The binder covered a largely helical surface of a DUF6943 family protein from Flammeovirgaceae, lined with tyrosines and leucines and bordered by loops. The sequence used may be one domain of the protein. All structures and binding outcomes here were computed, and none was measured.

Target sequence: MYLIQSYSVNSSLQADFYIQSKGVNAGKPMREPSANCFIVLTDRSQLLPDYFYYMVLAAFNTGIFRKYLSGSVIPFLTQKDFSKALLEYYKRGG

Starting design, a 63-residue minibinder: NKKEEIRKKILKLQKESAERMKKAKSNEEMNKIGEEFAEKVIELAKENPDLYDEPLAFLKFVQ

Predicted structure:
């Protein structure tokens, strides 16, 4: 079980890692935040953050997020479309 | 508690897969590790048919 939210410098939430939310590389996991990213929080009793980081990286490397991007000039990835893409990746075996 | 045993097994598989993915030398190798993980989770679900929907709970998005 995981939570994602748009990154805000005013938030006190301690993120496990970050996911790029804009550009052709939207969906790329990162260890440090950027201006356009999501924060990620996992329930460690069900989902280990290091495993989730590499699972998202594996999904990103297949290009699966590209078909879920919105916008024409500056592509962006919504939280809902991120979750849809990730489930599609996992259900196809990896 | 059988449900708790399966949860712990899935966490162990996650830890093992993460270590392998960290050392993977290619996108193909990383995706193969993910496929092996998914196959093991499916096997756990087949062994515990009353709990089948619970093996996917770890990927549940929460807003």
């Amino acid at each position: 079980m995981y939570l994602i939210q748009s990154y805000s410098v005013n938030s006190s939430l301690q993120a496990d890692f970050y996911i790029q939310s804009k550009g052709v590389n939207a969906g790329k996991p990162m260890r440090e935040p950027s201006a356009n990213c999501f924060i990620v929080l996992t329930d460690r009793s069900q989902l280990l953050p290091d495993y989730f980081y590499y699972m998202v990286l594996a999904a990103f490397n297949t290009g699966i997020f590209r078909k879920y991007l919105s916008g024409s000039v500056i592509p962006f990835l919504t939280q809902k479309d991120f979750s849809k893409a990730l489930l599609e990746y996992y259900k196809r075996g990896g | 508690n059988k449900k708790e045993e399966i949860r712990k097994k899935i966490l162990k598989l996650q830890k093992e897969s993460a270590e392998r993915m960290k050392k993977a030398k290619s996108n193909e190798e990383m995706n193969k590790i993910g496929e092996e993980f998914a196959e093991k989770v499916i096997e756990l679900a087949k062994e515990n048919p009353d709990l089948y929907d619970e093996p996917l709970a770890f990927l549940k998005f929460v807003q």

The binder's first helix ran along target S45 to Y54, its second reached target N61, Y89 and Y90, and its third helix and tail met target Y90 and the target's N terminus. Each round modified the running best, initially the starting design. Substituted positions always belong to the binder.

Round 1 combined L to F at position 11 with A to I at position 18. Predicted affinity fell sharply. L11 had rested against target S45, Q46 and L48, whereas F11 kept only L48. I18 added target L48 and D50 to the alanine's contact with Y51, but the extra reach did not rescue the pair.

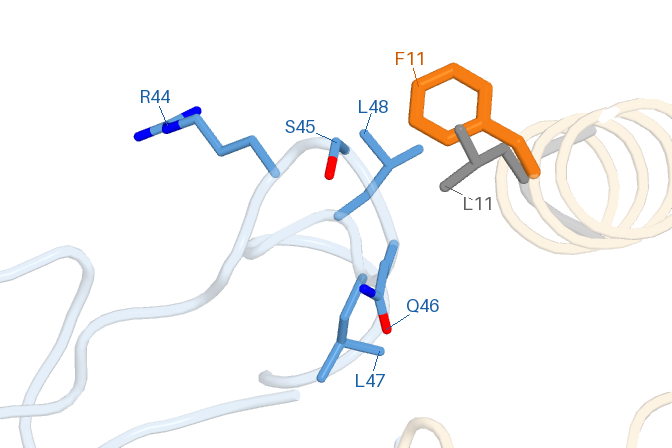
L to F at position 11 near target R44 to L48, with the old side chain gray, the new one orange and target residues blue. Only one of the repeated predictions is pictured each time, with dashes for its possible hydrogen bonds; only those that persist from model to model count as bonds in the text.

Round 2 introduced Q to Y at position 14 and V to M at position 41. The modelled grip was far looser, and the variant could not be placed reliably on the target. Q14 had hydrogen-bonded to the backbone of target Q46 and L48, while V41 only grazed target Y90. Losing the glutamine amide was the likelier cause, though it was not tested alone.

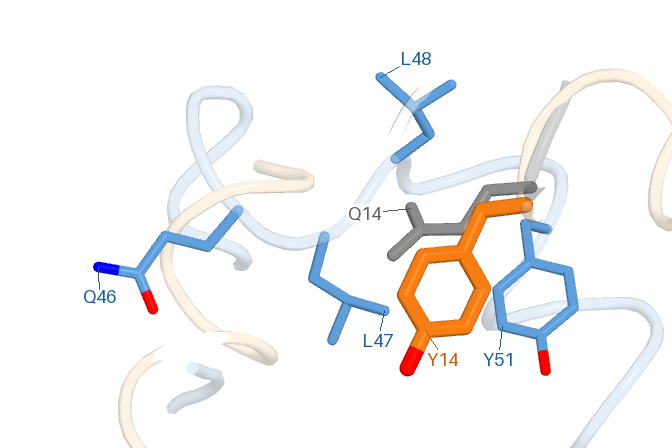
Q to Y at position 14, overlaid on the earlier pose, near target Q46, L47, L48 and Y51.

Round 3 made three substitutions: N to S at position 27, E to D at position 35 and A to K at position 38. They were a predicted upgrade and entered the running best. S27 preserved a hydrogen bond to target N61, and D35 still touched target G93 without the earlier backbone bond. K38 lay against target Y90 and bonded to the backbone of K91, a plausible gain from a long chain with a polar tip.

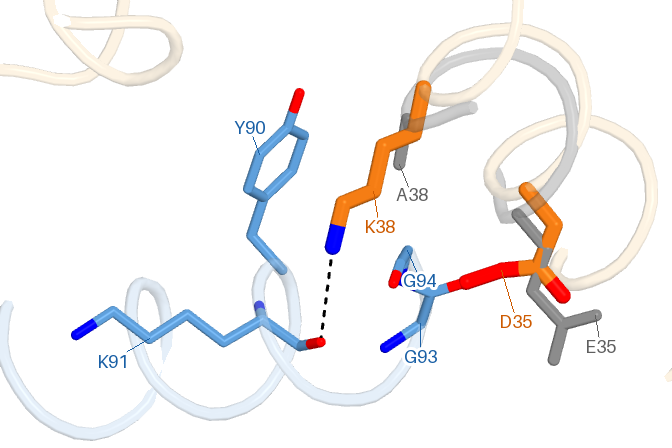
A to K at position 38 and E to D at position 35 near target Y90, K91, G93 and G94.

Round 4 brought M to F at position 30, P to K at position 55 and V to T at position 62. These left the computed hold much looser. F30 met target L57 and A58 as methionine had, and position 55 remained peripheral. T62 lost the valine's contact with target M1 and its backbone bond to Y2, and binder S27 and K38 lost their hydrogen bonds too.

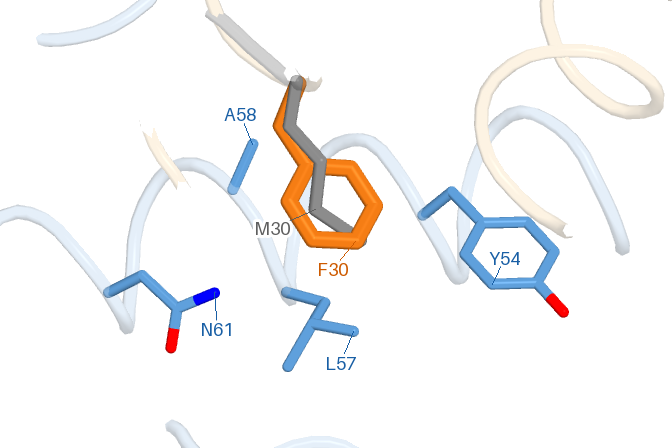
M to F at position 30 near target Y54, L57, A58 and N61.

In round 5, N to I at position 31 accompanied K to V at position 38. Affinity was expected to decrease. I31 touched target T62 but could not replace the asparagine's hydrogen bond to Y89. V38 stayed against target Y90 without bonding to K91. Both substitutions thus removed a polar link.

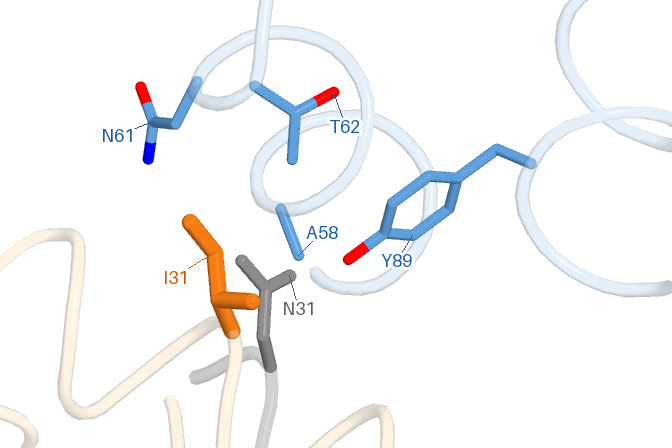
N to I at position 31 near target A58, N61, T62 and Y89.

Round 6 tested S to Y at position 27 and K to F at position 60. The predicted grip was looser than before. Y27 touched target N61 without a hydrogen bond. F60 settled among target L47, Y51, M55 and Y90, but backbone bonds from binder positions 58 and 60 to target M1 and Y2 disappeared, possibly outweighing the new burial.

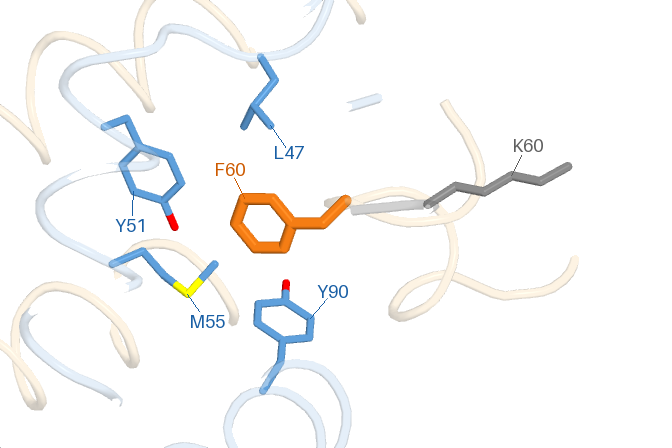
K to F at position 60, with the old binder overlaid on the new pose, near target L47, Y51, M55 and Y90.

Round 7 restored two starting residues, through D to E at position 35 and K to A at position 38. This was a downgrade to modelled binding. E35 touched target G93 as aspartate had, but A38 had no consistent contact, which suggested that the lysine mattered. Binder S27 also lost its bond to target N61.

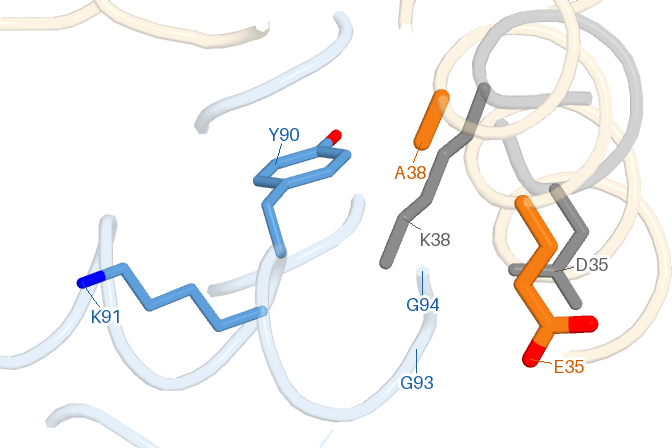
K to A at position 38 and D to E at position 35 near target Y90, K91, G93 and G94.

Round 8 paired L to F at position 11 with P to S at position 55. The predicted hold weakened greatly. F11 again retained only target L48, and S55 gave up the proline's faint contact with target Y90. Its neighbour, binder L56, also left that tyrosine.

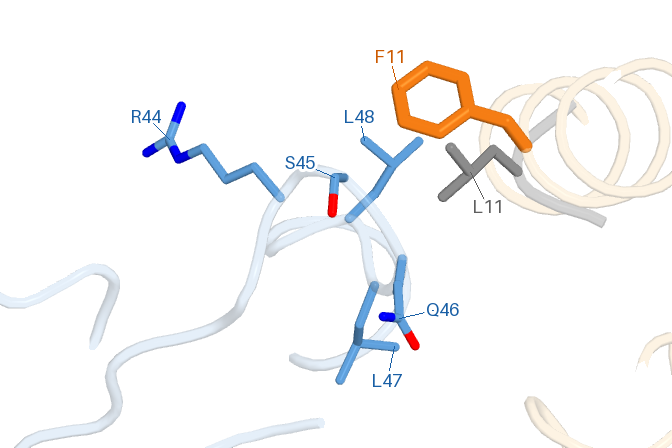
L to F at position 11 beside target R44, S45, Q46, L47 and L48.

Round 9 comprised S to Y at position 27, N to K at position 31 and D to P at position 35. Computed affinity dropped steeply. The hydrogen bonds from positions 27 and 31 to target N61 and Y89 both vanished. P35 touched target G93 and G94, but proline lacks a backbone NH and may have strained the second helix.

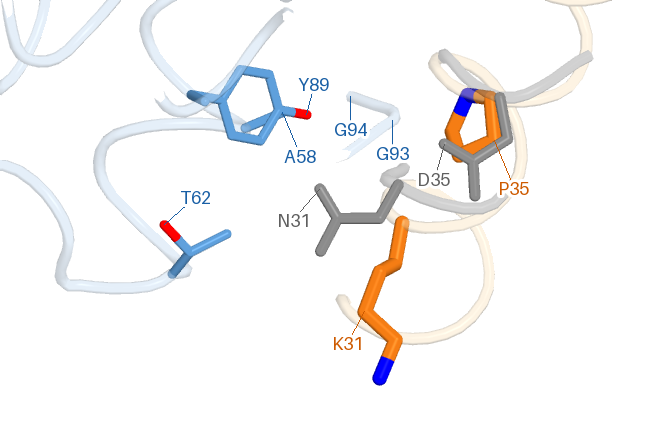
D to P at position 35 and N to K at position 31 near target A58, T62, Y89, G93 and G94.

Round 10 joined K to S at position 38 with L to I at position 59. The expected grip was much looser. The short S38 scarcely reached target Y90. L59 had nestled against target F52, M55 and Y90, whereas I59 made no lasting contact, perhaps because it branches closer to the backbone.

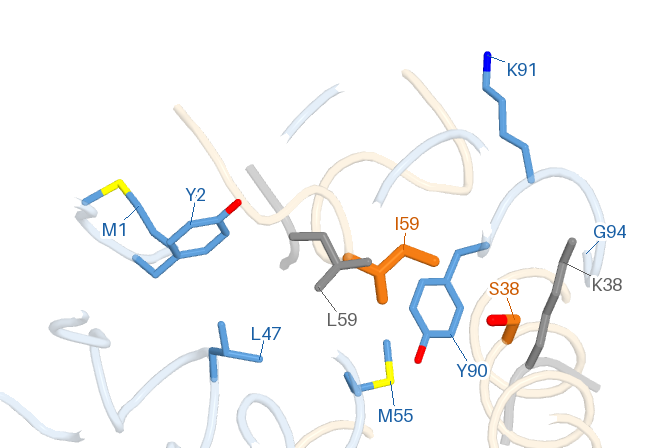
L to I at position 59 and K to S at position 38 near target M1, Y2, L47, M55, Y90, K91 and G94.

Round 11 applied P to A at position 55 and A to V at position 57. The pair was roughly neutral for predicted binding and was not retained. Both positions sat at the margin: A55 lost a slight contact with target Y90, and V57 merely brushed target M1. Gains and losses elsewhere apparently balanced.

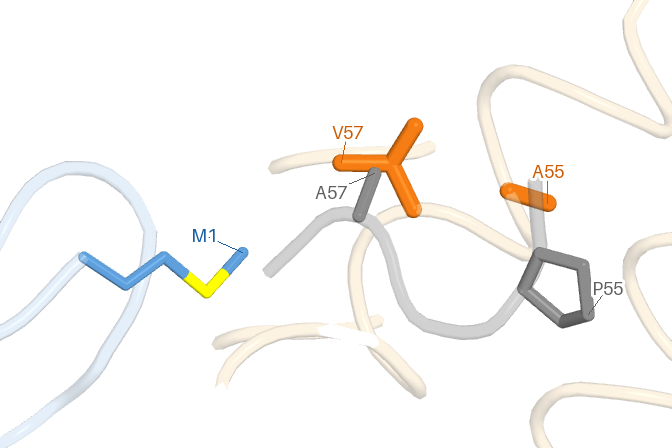
A to V at position 57 and P to A at position 55, with the old binder overlaid on the new pose, near target M1.

Round 12 used L to A at position 11 and F to L at position 61. They left the modelled hold looser. The small A11 hardly reached target L48, and binder R7 lost its bond to the backbone of target S45. The pose shifted, with L61 meeting target M55 and Y90 instead of the phenylalanine's Y2, I4 and S83.

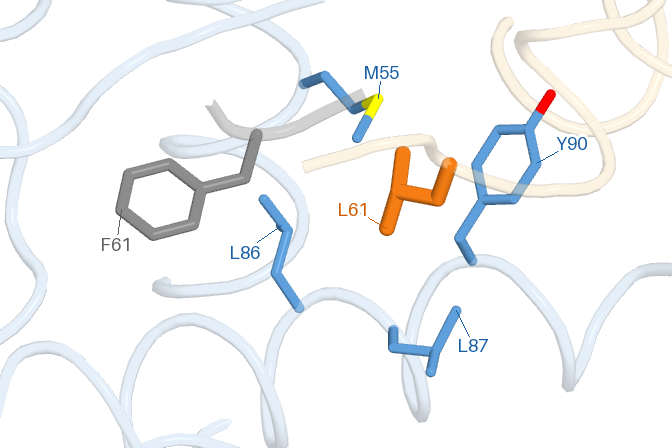
F to L at position 61, with the old binder overlaid on the new pose, near target M55, L86, L87 and Y90.

Round 13 combined M to I at position 21, N to S at position 31 and F to L at position 58. Affinity was predicted to decrease greatly. I21 stayed on target Y54, but S31 no longer bonded to target Y89. In a shifted pose, L58 lost the phenylalanine's contacts with target Q46 and L47 and its backbone bond to M1.

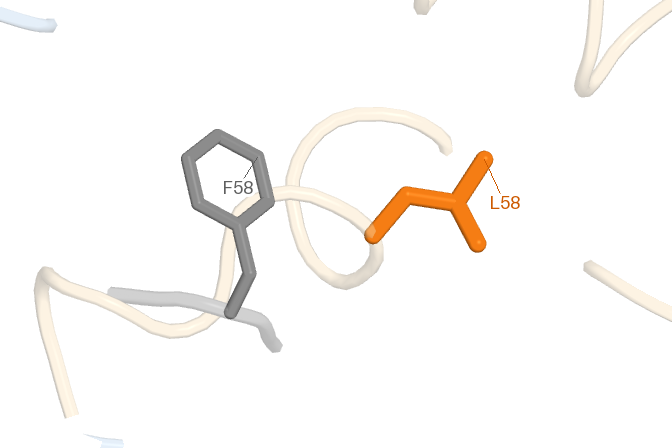
F to L at position 58, with the old binder overlaid on the new pose and no target residue near enough to draw.

Round 14 introduced G to I at position 34 and V to L at position 62. The computed grip was far tighter, and this variant became the running best. Where glycine had offered no side chain, I34 reached target M55 and Y89. As the pose shifted, L62 kept target Y2 and gained L86 and Y90. Added hydrophobic burial probably outweighed the hydrogen bonds lost, including those to target Y2, N61 and K91, although neither substitution was isolated.

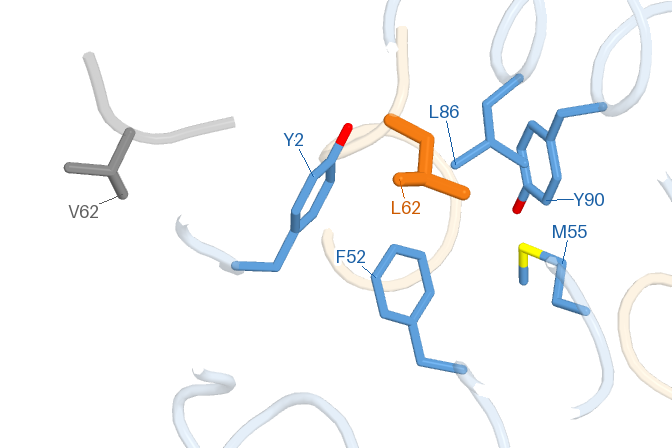
V to L at position 62, with the old binder overlaid on the new pose, near target Y2, F52, M55, L86 and Y90.

Round 15 brought L to F at position 11, Q to N at position 14 and I to L at position 34. Together they were a large predicted downgrade. F11 exchanged target Q46 for R44, and L34 kept the isoleucine's contacts while adding target Y51. N14, one methylene shorter than glutamine, lost both bonds to the target backbone, again pointing to position 14.

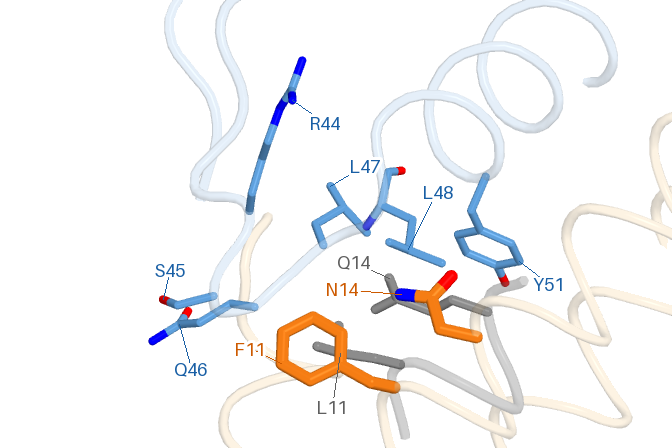
L to F at position 11 and Q to N at position 14 near target R44 to L48 and Y51.

Round 16 tested D to E at position 35 with F to L at position 61. The modelled hold tightened, and both were carried forward. The longer E35 met target G93 more fully, while L61 traded target Y2 for Q46 and kept L47. Binder I34 also gained target Y90. Each substitution had appeared in an earlier losing variant, so its partners or the altered pose probably mattered.

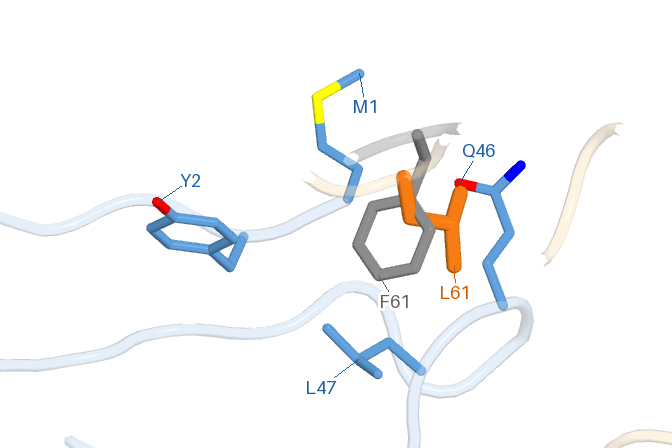
F to L at position 61 near target M1, Y2, Q46 and L47.

Round 17 paired L to F at position 11 with F to Y at position 37. Expected affinity stayed about the same, and the running best stood. Y37 remained against target Y51, and this time F11 kept all three of the leucine's partners, target S45, Q46 and L48. Phenylalanine could therefore be accommodated, and the earlier losses could not be blamed on its size alone.

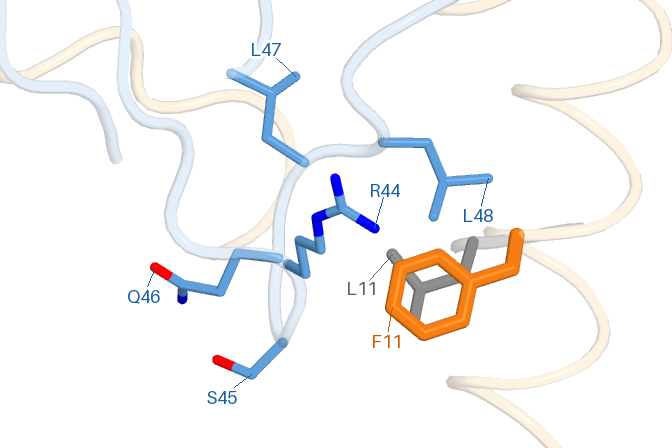
L to F at position 11 alongside target R44 to L48.

Round 18 made A to F at position 18 and N to H at position 31. The predicted grip was much looser. F18 added target Y54 to D50 and Y51, and H31 kept the bond to target Y89 but lost G94. Binder F58 and L61 lost target Q46. Crowding was possible, but these contacts did not readily explain so large a fall.

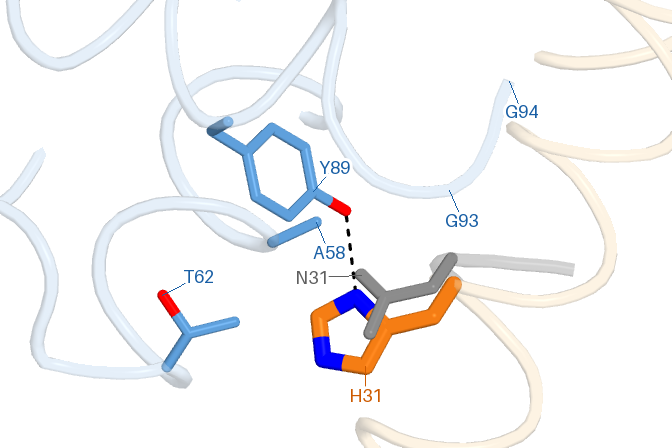
N to H at position 31 near target A58, T62, Y89, G93 and G94.

The best design overall came from round 16. It differed from the start by carrying S27, I34, K38, L61 and L62, and it was predicted to bind far better, through a confidently modelled interface.

Final design: NKKEEIRKKILKLQKESAERMKKAKSSEEMNKIIEEFKEKVIELAKENPDLYDEPLAFLKLLQ

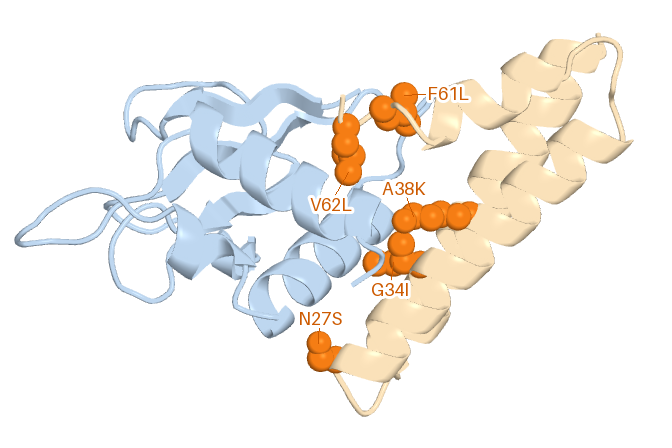
The whole final complex, with the target pale blue, the binder pale orange and side chains that differ from the start as orange spheres.

The predictions favored a binder that covered the target's tyrosine-rich surface with nonpolar side chains and secured its edges with hydrogen bonds. Binder I34 and L62, adopted together, reached target M55, L86, Y89 and Y90, while M21, M30 and an aromatic residue at position 37 covered target Y51 and Y54. Leucine suited binder position 11, where phenylalanine was at best tolerated, and F58 and L61 lay against the target loop at Q46 and L47.

The favored polar residues were binder Q14, long enough to bond to the backbone of target Q46 and L48, N31 facing target Y89, and K38 reaching over target Y90 to the backbone. Every variant replacing one of these three was predicted to bind less well, although each carried other substitutions too. With the same caveat, the predictions argued against bulk at binder position 18, tyrosine at 27, proline at 35, isoleucine at 59 and alanine at 11.